# Antibody substitutions against a cysteine-rich CPCC domain protein

The target is a cysteine-rich CPCC domain-containing protein from Sphingomonadales.

Target sequence: MSHDAPFKRCCPCCDNRTLDEHADYEICPVCFWEDDGQDDESANEIWGGANGDISLTAARQNYIRIGAADPKNLRHVRAPTEAEAAR

Starting Fv, with heavy chain (HC) and light chain (LC) each numbered sequentially: VH: QVQLKESGPGLVAPSQSLSITCTVSGFSITRAAFNWVRQPPEKGLEWLGMIWFDGTTNYNSALKSRLSITKDNSKSQVFLKMNSLQTDDTARYYCAMQRNGAPFGYWGQGTLVTVSA VL: NIMMTQSPSSLAVSAGEKVTMSCKSSQSLLDEEIEMIALAWYQQKPGQSPKLLIYWTSRRYSGVPDRFTGSGSGTDFTLTINSVQTEDLAVYYCHQSYSGHTFGGGTKLEIK

A model of the two together, with the target as the first chain:
């Protein structure tokens, strides 16, 4: 079996393996979404905090279109690594 | 590994409809947008339309009246339907996935559709 | 509707030479909300599907060699291959995604 470090958890916004803990307010280094615990069932809600007025649904569409959860954070985002993008 | 594979009828008679299926593996189609692009033999690329993760669609305005794009999330499939085919609709039809701020980063191998009597 | 014009339609160079090819749009491709320009380049080798090379005018897609560079502004865009390799034989397409999607007619690159 693999000798690599444990898998990172997927970011709920960009679906890259970038987070250490579930819903621990980590900011995804790829898309800059703060993992506040929003999931598919709550995706249309706005939970505020570092994510401001952006719902998870809106953040997901932004990521697909421009590579960031929120256009305001474009200068902070980066492309995922191969390990982060692997499924 | 993300893979896209188009499956279509091969040969279609004029005035009939075209149905092509793009089957996606290695990635959830609820987290991407999908585009249909065609290429007539020895010619360039023409965008046909797209479907977003939430089912919203956009179409090439010149072809919109003949096109329908749908998907089935549970089967991991995206569908193209095109009506009223003529011989100049002969082309290789591709599906392409948009995921990460790049436009068409993943392409299928395409399926050839020939429109002939 | 945005028109995309590529030139030249074809060219032939020796391996190791520098190549530039042009793409012009009929209107600006600047997305003012994000201050980025929605212009991409694709490579299509004989018998293969297109592959993304460059997007947002100058960003190299994952796995693309650094000999490929994109540049431009407004309506004028350039793809440059700094030292052409024999495997670069292909047709190159530009693509706008600012309003709908339009591809250029392509530039065919041959290696002498």
């Amino acid at each position: 079996m693999s000798h690599d470090a444990p898998f990172k958890r997927c970011c709920p916004c960009c679906d890259n393996r970038t987070l250490d803990e579930h819903a621990d307010y980590e900011i995804c280094p790829v898309c800059f979404w703060e993992d506040d615990g929003q999931d598919d069932e709550s995706a249309n809600e706005i939970w505020g905090g570092a994510n401001g007025d952006i719902s998870l649904t809106a953040a997901r569409q932004n990521y697909i279109r421009i590579g960031a959860a929120d256009p305001k954070n474009l200068r902070h985002v980066r492309a995922p690594t191969e390990a982060e993008a692997a499924r | 590994q993300v893979q896209l594979k188009e499956s279509g009828p091969g040969l279609v008679a004029p005035s009939q409809s075209l149905s092509i299926t793009c089957t996606v593996s290695g990635f959830s189609i609820t987290r991407a947008a999908f585009n249909w692009v065609r290429q007539p033999p020895e010619k360039g690329l023409e965008w046909l339309g797209m479907i977003w993760f939430d089912g919203t669609t956009n179409y090439n305005s010149a072809l919109k009246s003949r096109l329908s794009i749908t998907k089935d999330n549970s089967k991991s499939q995206v569908f193209l339907k095109m009506n009223s085919l003529q011989t100049d609709d002969t082309a290789r039809y591709y599906c392409a996935m948009q995921r990460n701020g790049a436009p068409f980063g993943y392409w299928g191998q395409g399926t050839l559709v020939t429109v002939s009597a | 509707n945005i028109m995309m014009t590529q030139s030249p339609s074809s060219l032939a160079v020796s391996a190791g030479e520098k190549v530039t090819m042009s793409c012009k749009s009929s209107q600006s491709l600047l997305d003012e909300e994000i201050e980025m320009i929605a212009l991409a380049w694709y490579q299509q080798k004989p018998g293969q599907s297109p592959k993304l090379l460059i997007y947002w005018t100058s960003r190299r897609y994952s796995g693309v060699p650094d000999r490929f560079t994109g540049s431009g502004s407004g309506t004028d865009f350039t793809l440059t291959i700094n030292s052409v390799q024999t495997e670069d034989l292909a047709v190159y397409y530009c693509h706008q995604s600012y309003s709908g999607h339009t591809f250029g007619g392509g530039t065919k690159l041959e290696i002498k």

All structures here are computed, and each effect comes from comparing predicted interfaces rather than from measurement.

## HC 100 and the start of CDR-H1

For binding to the target, HC N100D in CDR-H3 is predicted to be beneficial. Asparagine and aspartate both rest against target Y63, and LC I34 gains a contact with target P71. The two side chains are nearly the same shape, so the added negative charge may be what helps, although no new salt bridge appears to confirm this. The variant becomes the parent, the design on which further substitutions are made.

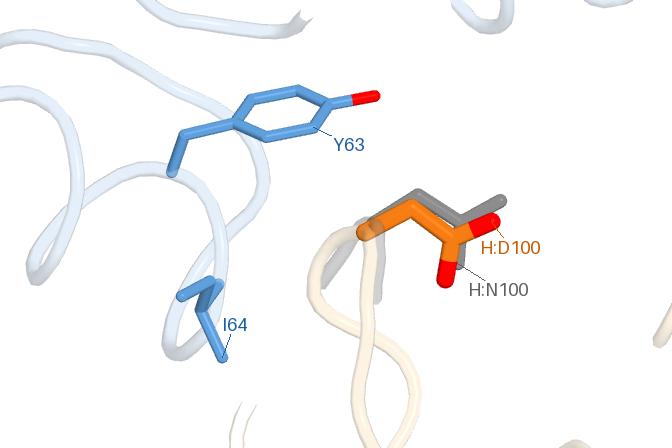
HC N100D beside target Y63 and I64, with the old side chain in gray, the new one in orange and target residues in blue. Only one of the repeated predictions is pictured each time, with dashes for its possible hydrogen bonds; the text goes by what most predictions agree on, which may be fewer bonds.

In silico, the HC G26T variant's affinity is on par with the parent's. This CDR-H1 position only grazes target R87, whether it holds glycine or threonine. A small side chain at the rim probably has little to gain or disturb, and the parent keeps G26.

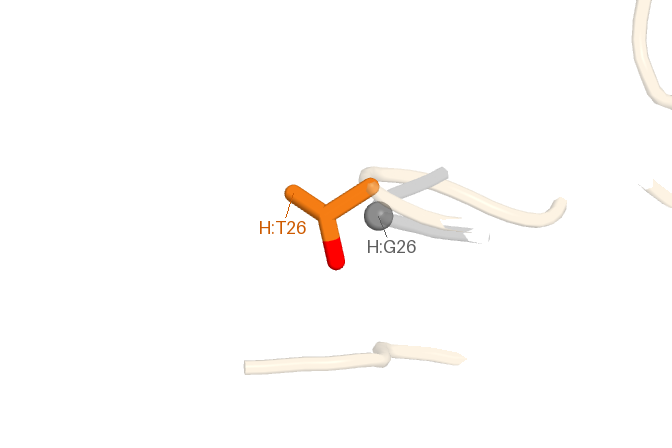
HC G26T, with no target residue close enough to be drawn.

## The CDR-H3 backbone at HC 101

The HC G101H variant's predicted engagement with the target fades sharply. The parent's glycine forms backbone-to-backbone hydrogen bonds with target Y63 and I64. Histidine keeps the bond to I64 and leans on target I66 and G67, but gives up the bond to Y63. The light chain suffers too: LC D31 loses its salt bridge to target R65, while LC I34 and M36 part from target P71 and L74, respectively. Glycine has no side chain and lets backbones approach closely, so a ring here plausibly pushes the partners out of alignment.

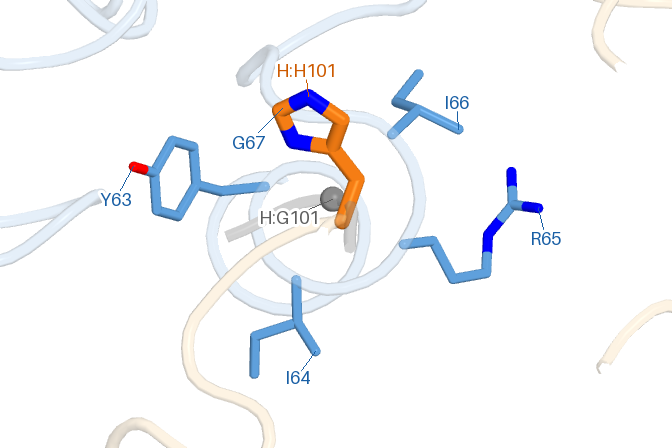
HC G101H with target residues Y63 through G67.

Against the target, the HC G101Y form is predicted to perform far worse than the parent. Tyrosine lies against target Y63 and P80, but the backbone hydrogen bonds vanish. HC R99 trades its hydrogen bond to target N16 for a salt bridge to target D15, and LC D31 and I34 again lose target R65 and P71. As with histidine, new side-chain contact seems a poor exchange for close backbone pairing, so G101 stays.

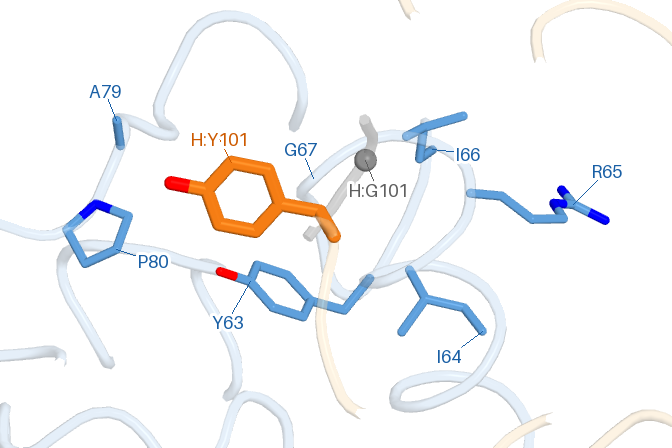
HC G101Y with target Y63 through G67, A79 and P80.

## Side chains across the heavy-chain loops

HC R31V together with HC D100I produces much looser predicted binding than the parent. In the parent, R31 in CDR-H1 lies against target D15 and R60, forming a salt bridge with the former while sitting near the like charge of the latter, and D100 touches target Y63. With both replaced by branched hydrophobic residues, the complex cannot be modelled reliably. There are thus no new contacts to interpret, and neither substitution can be blamed alone. The pair is dropped.

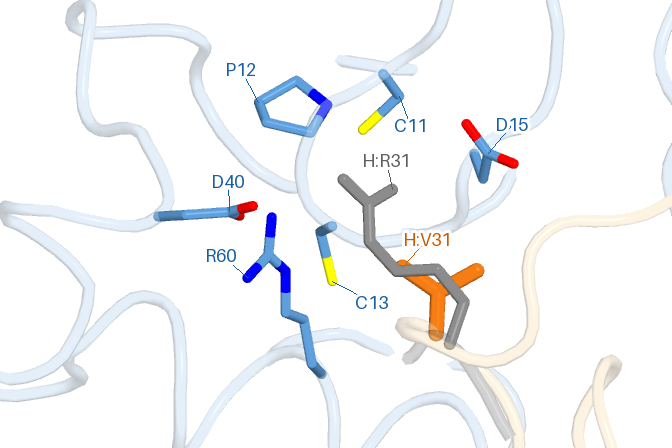
HC R31V near target P12, C13, D15 and R60.

The combination of HC R99Y and HC D100N is predicted to be inconsequential for binding. R99 in CDR-H3 hydrogen-bonds to target N16 but sits close to the positive charge of target R87. Tyrosine instead hydrogen-bonds to R87 and to the backbone of target C14, and it meets target Y63, which position 100 still touches. Since D100N undoes an earlier gain, the tyrosine may be compensating for it. With no net advantage, the parent is unchanged.

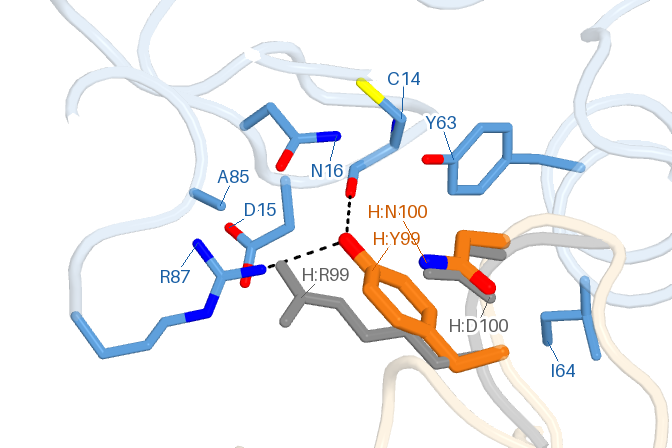
HC R99Y and D100N near target C14, N16, Y63 and R87.

With HC Q98F and HC D100N, computed affinity declines steeply relative to the parent. Q98 in CDR-H3 rests on target I64, and phenylalanine extends that contact to target R65. N100 stays against target Y63, and HC R99 gains a hydrogen bond to the target C14 backbone. These contacts do not explain the loss. Giving up D100 probably accounts for some of it, and a rigid ring may fit poorly where the flexible, polar glutamine sits. Neither substitution is kept.

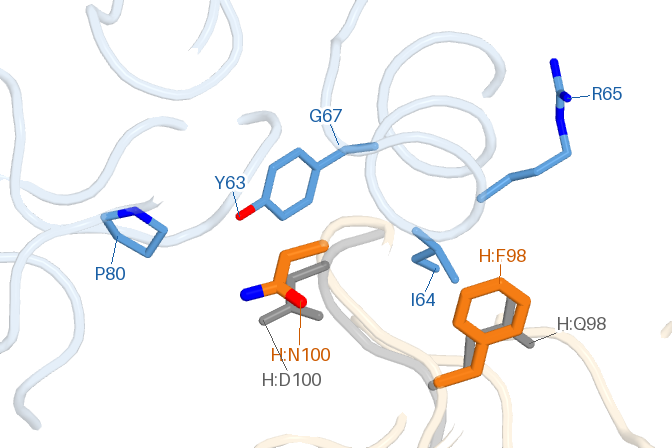
HC Q98F and D100N beside target Y63, I64 and R65.

The HC A32Q variant's modelled engagement with the target remains steady. Alanine at this CDR-H1 position only brushes target I64, and the longer glutamine does no more. Its amide finds no partner on the target, and the parent retains A32.

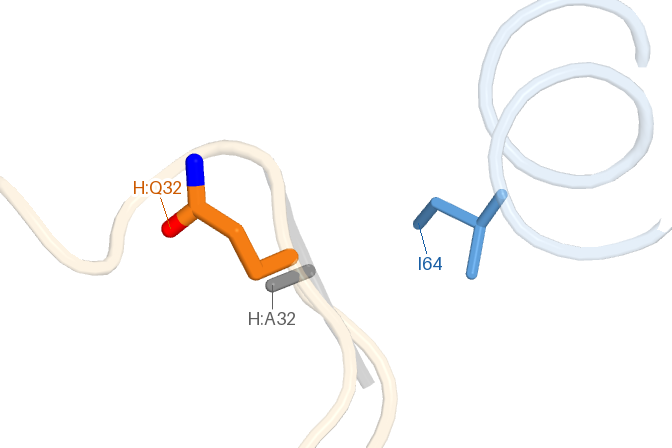
HC A32Q beside target I64.

The form carrying HC F53L and HC D100Y is expected to perform worse than the parent. F53 in CDR-H2 spreads across target T57, R60, Q61 and I64, all helical residues, whereas leucine no longer reaches T57. Y100 keeps target Y63 and adds target P80 and A85, while LC I34 loses target P71. The cost could come from either position, but the wider reach of tyrosine does not rescue the pair, which is discarded.

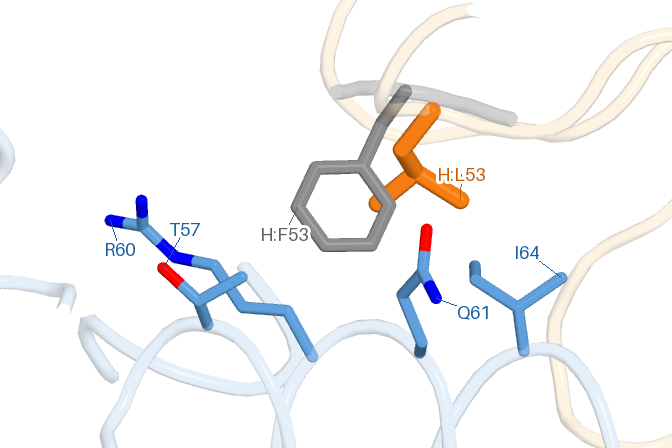
HC F53L against target T57, R60, Q61 and I64.

HC D100S, compared with the parent, produces looser predicted binding. Serine still touches target Y63. Next door, HC R99 shifts its hydrogen bond from target N16 to the target C14 backbone and moves away from target R87. Neutral serine and neutral asparagine both fall short of aspartate despite contacting the same tyrosine, which supports the inference that charge matters here. D100 stays.

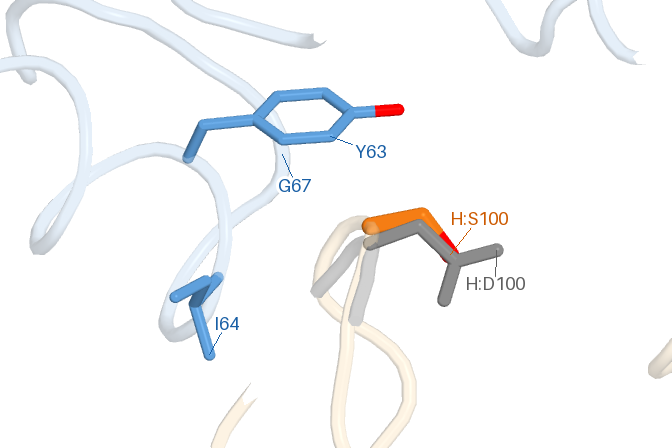
HC D100S near target Y63, I64 and G67.

## HC 31 and the cysteine-rich loop

For target binding, HC R31F combined with HC F53P is predicted to be favorable. F31 gives up arginine's salt bridge to target D15, but it lies against target C13, D15 and R60 without placing a positive charge beside R60. P53 keeps target Q61 and I64 while releasing T57 and R60, and LC M36 loses target L74. An uncharged aromatic face may suit this patch of mixed charge, and proline may stiffen CDR-H2, though their contributions cannot be separated. Both substitutions pass into the new parent.

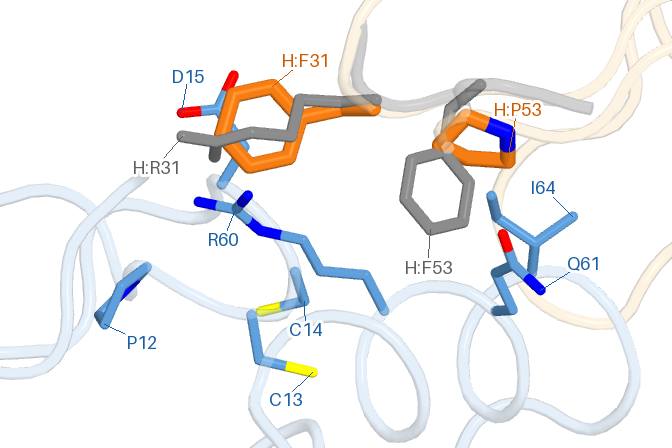
HC R31F and F53P with target C13, D15, R60, Q61 and I64.

In silico, the HC F31V variant's affinity falls below that of this parent. Valine reaches only target D15, letting go of C13 and R60. Contacts appear elsewhere: HC A33 meets target I64, HC R99 hydrogen-bonds to the target C14 backbone, and HC D100 hydrogen-bonds to target Y63. They evidently do not make up the difference. Position 31 seems to need enough size to span from the cysteine-rich loop to the helix, so F31 is retained.

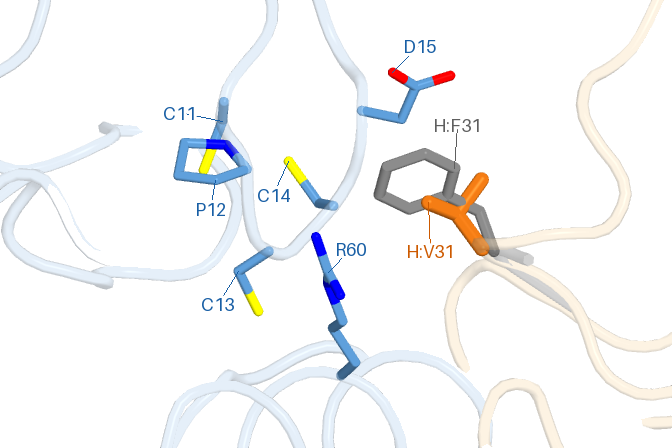
HC F31V near target C13, D15 and R60.

## HC 99 in CDR-H3

With HC R99Y alone, engagement with the target is likely to hold steady in the predictions. In the current parent, R99 merely skims target N16, Y63, I64 and A85. Tyrosine nestles against target C14 and Y63, hydrogen-bonds to target R87 and the C14 backbone, and pairs its own backbone with that of target I64. The richer contacts bring no clear gain, perhaps because burying polar groups costs about as much as the new bonds return. R99 remains.

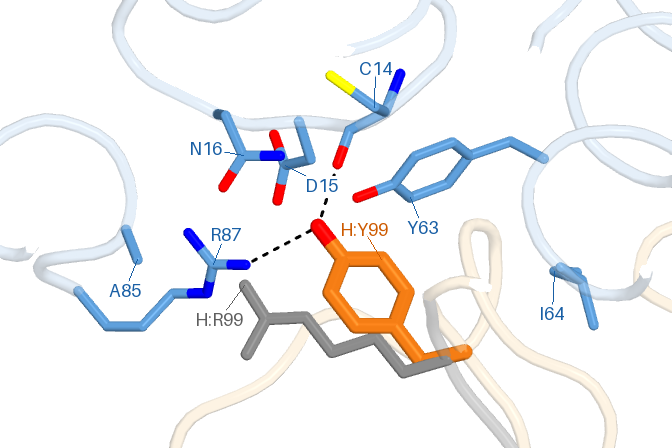
HC R99Y near target C14, Y63, I64 and R87.

Against the target, the HC R99G form is computed to perform on a par with the parent. Glycine retains only a faint contact with target I64. HC D100 gains a hydrogen bond to target Y63, and HC F31 slips off target R60. Arginine, tyrosine and glycine all fare alike, suggesting that this side chain carries little of the interface. The parent is again unchanged.

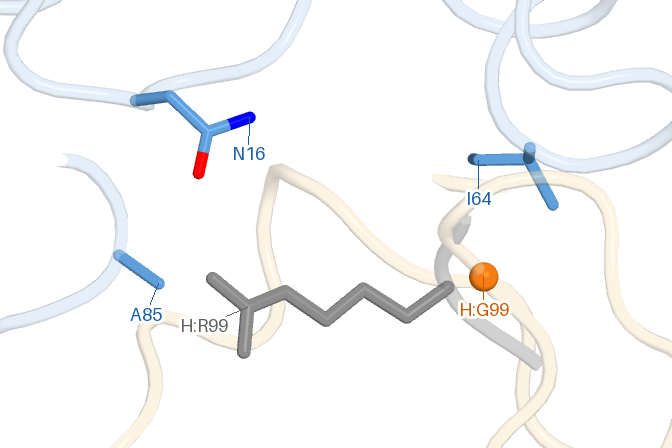
HC R99G near target N16, I64 and A85.

## CDR-H1 and CDR-H2 along the target helix

HC I29L in CDR-H1 produces tighter predicted binding than the parent. Neither isoleucine nor leucine makes lasting contact with the target, so the effect is presumably indirect. The neighboring HC T30 now settles against target R60 and LC M36 regains target L74, while LC E33 loses target P71. Moving the side chain's branch point may change how the loop sits on the antibody core, and hence how it meets the target. This variant becomes the parent.

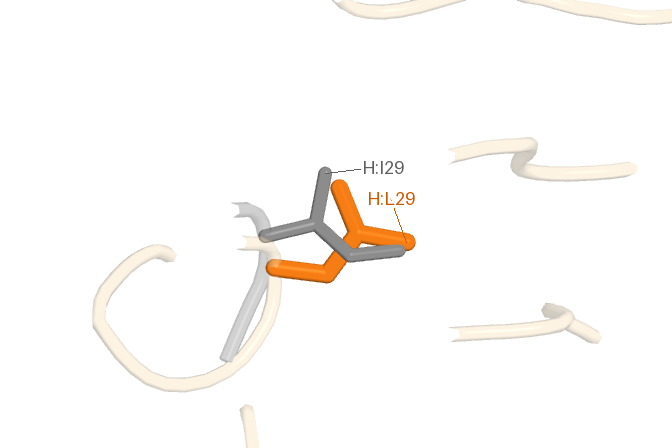
HC I29L, with no target residue near enough to be shown.

For binding to the target, HC F31Y is predicted to make little difference. Tyrosine covers target C13, D15 and R60 just as phenylalanine does and adds a hydrogen bond to R60, while LC M36 loses target L74. Together with the valine result, this suggests that the ring does the work and the hydroxyl is optional. The parent keeps F31.

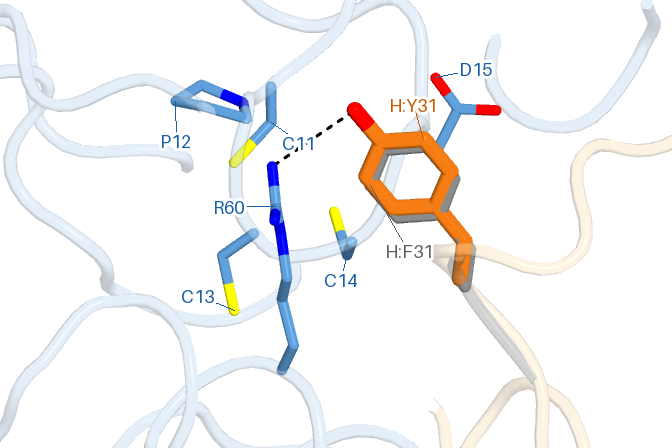
HC F31Y near target C13, D15 and R60.

With HC D54I and HC Q98F, computed affinity drops far below the parent's. D54 in CDR-H2 sits against target T57 and Q61 and makes a backbone hydrogen bond to Q61, whereas isoleucine keeps only the side-on contact with Q61. F98 again touches target R65 as well as I64. Both variants containing Q98F do very poorly, which casts suspicion on it, but each carries another change, and the lost contacts at position 54 could matter too. Neither substitution is adopted.

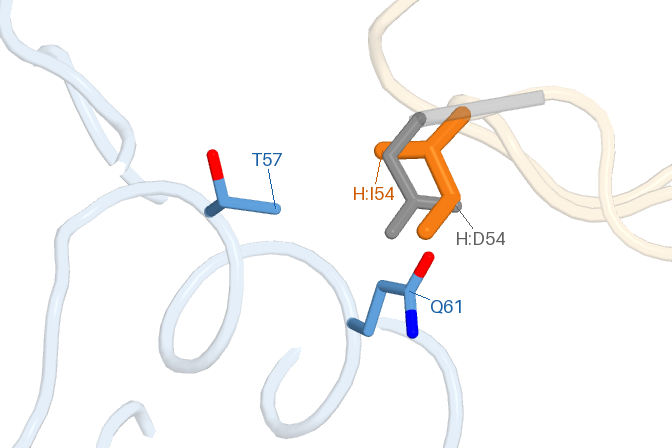
HC D54I beside target T57 and Q61.

## The complete interface

The best design overall carries HC I29L, R31F, F53P and N100D with an unchanged light chain. It is predicted to bind far better than the starting antibody, and its interface is modelled with confidence.

Final sequence: VH: QVQLKESGPGLVAPSQSLSITCTVSGFSLTFAAFNWVRQPPEKGLEWLGMIWPDGTTNYNSALKSRLSITKDNSKSQVFLKMNSLQTDDTARYYCAMQRDGAPFGYWGQGTLVTVSA VL: NIMMTQSPSSLAVSAGEKVTMSCKSSQSLLDEEIEMIALAWYQQKPGQSPKLLIYWTSRRYSGVPDRFTGSGSGTDFTLTINSVQTEDLAVYYCHQSYSGHTFGGGTKLEIK

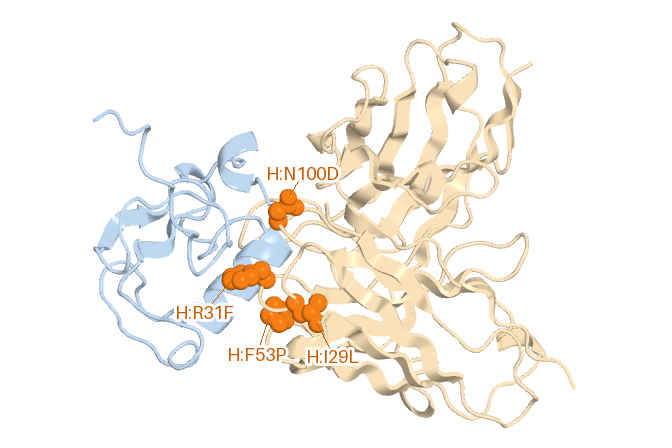
The whole final complex, with the target in pale blue, the antibody in pale orange and side chains that differ from the start as orange spheres.

The predictions favor an antibody that fits closely along the target's helical stretch from T57 to I66. HC 101 is best left as glycine, pairing its backbone with target Y63 and I64, and HC 100 does best as aspartate among the residues tried. HC 31 calls for an aromatic ring, phenylalanine or tyrosine, spanning target C13, D15 and R60, with leucine at HC 29 apparently supporting the loop.

HC W52, P53, D54 and Q98 complete the cover over target T57, Q61 and I64, although none is varied on its own. On the light chain, which is never substituted, D31 forms a salt bridge to target R65, while I34, M36 and W56 supply hydrophobic contact to target I66 and L74.

The predictions argue against rings at HC 101, valine at HC 31 and neutral replacements for HC D100. Less certainly, they discourage phenylalanine at HC 98 and isoleucine at HC 54. The substitutions tried at HC 26, 32 and 99 change little, and extra contacts are no guarantee of tighter predicted binding, especially when they displace the backbone pairing in CDR-H3.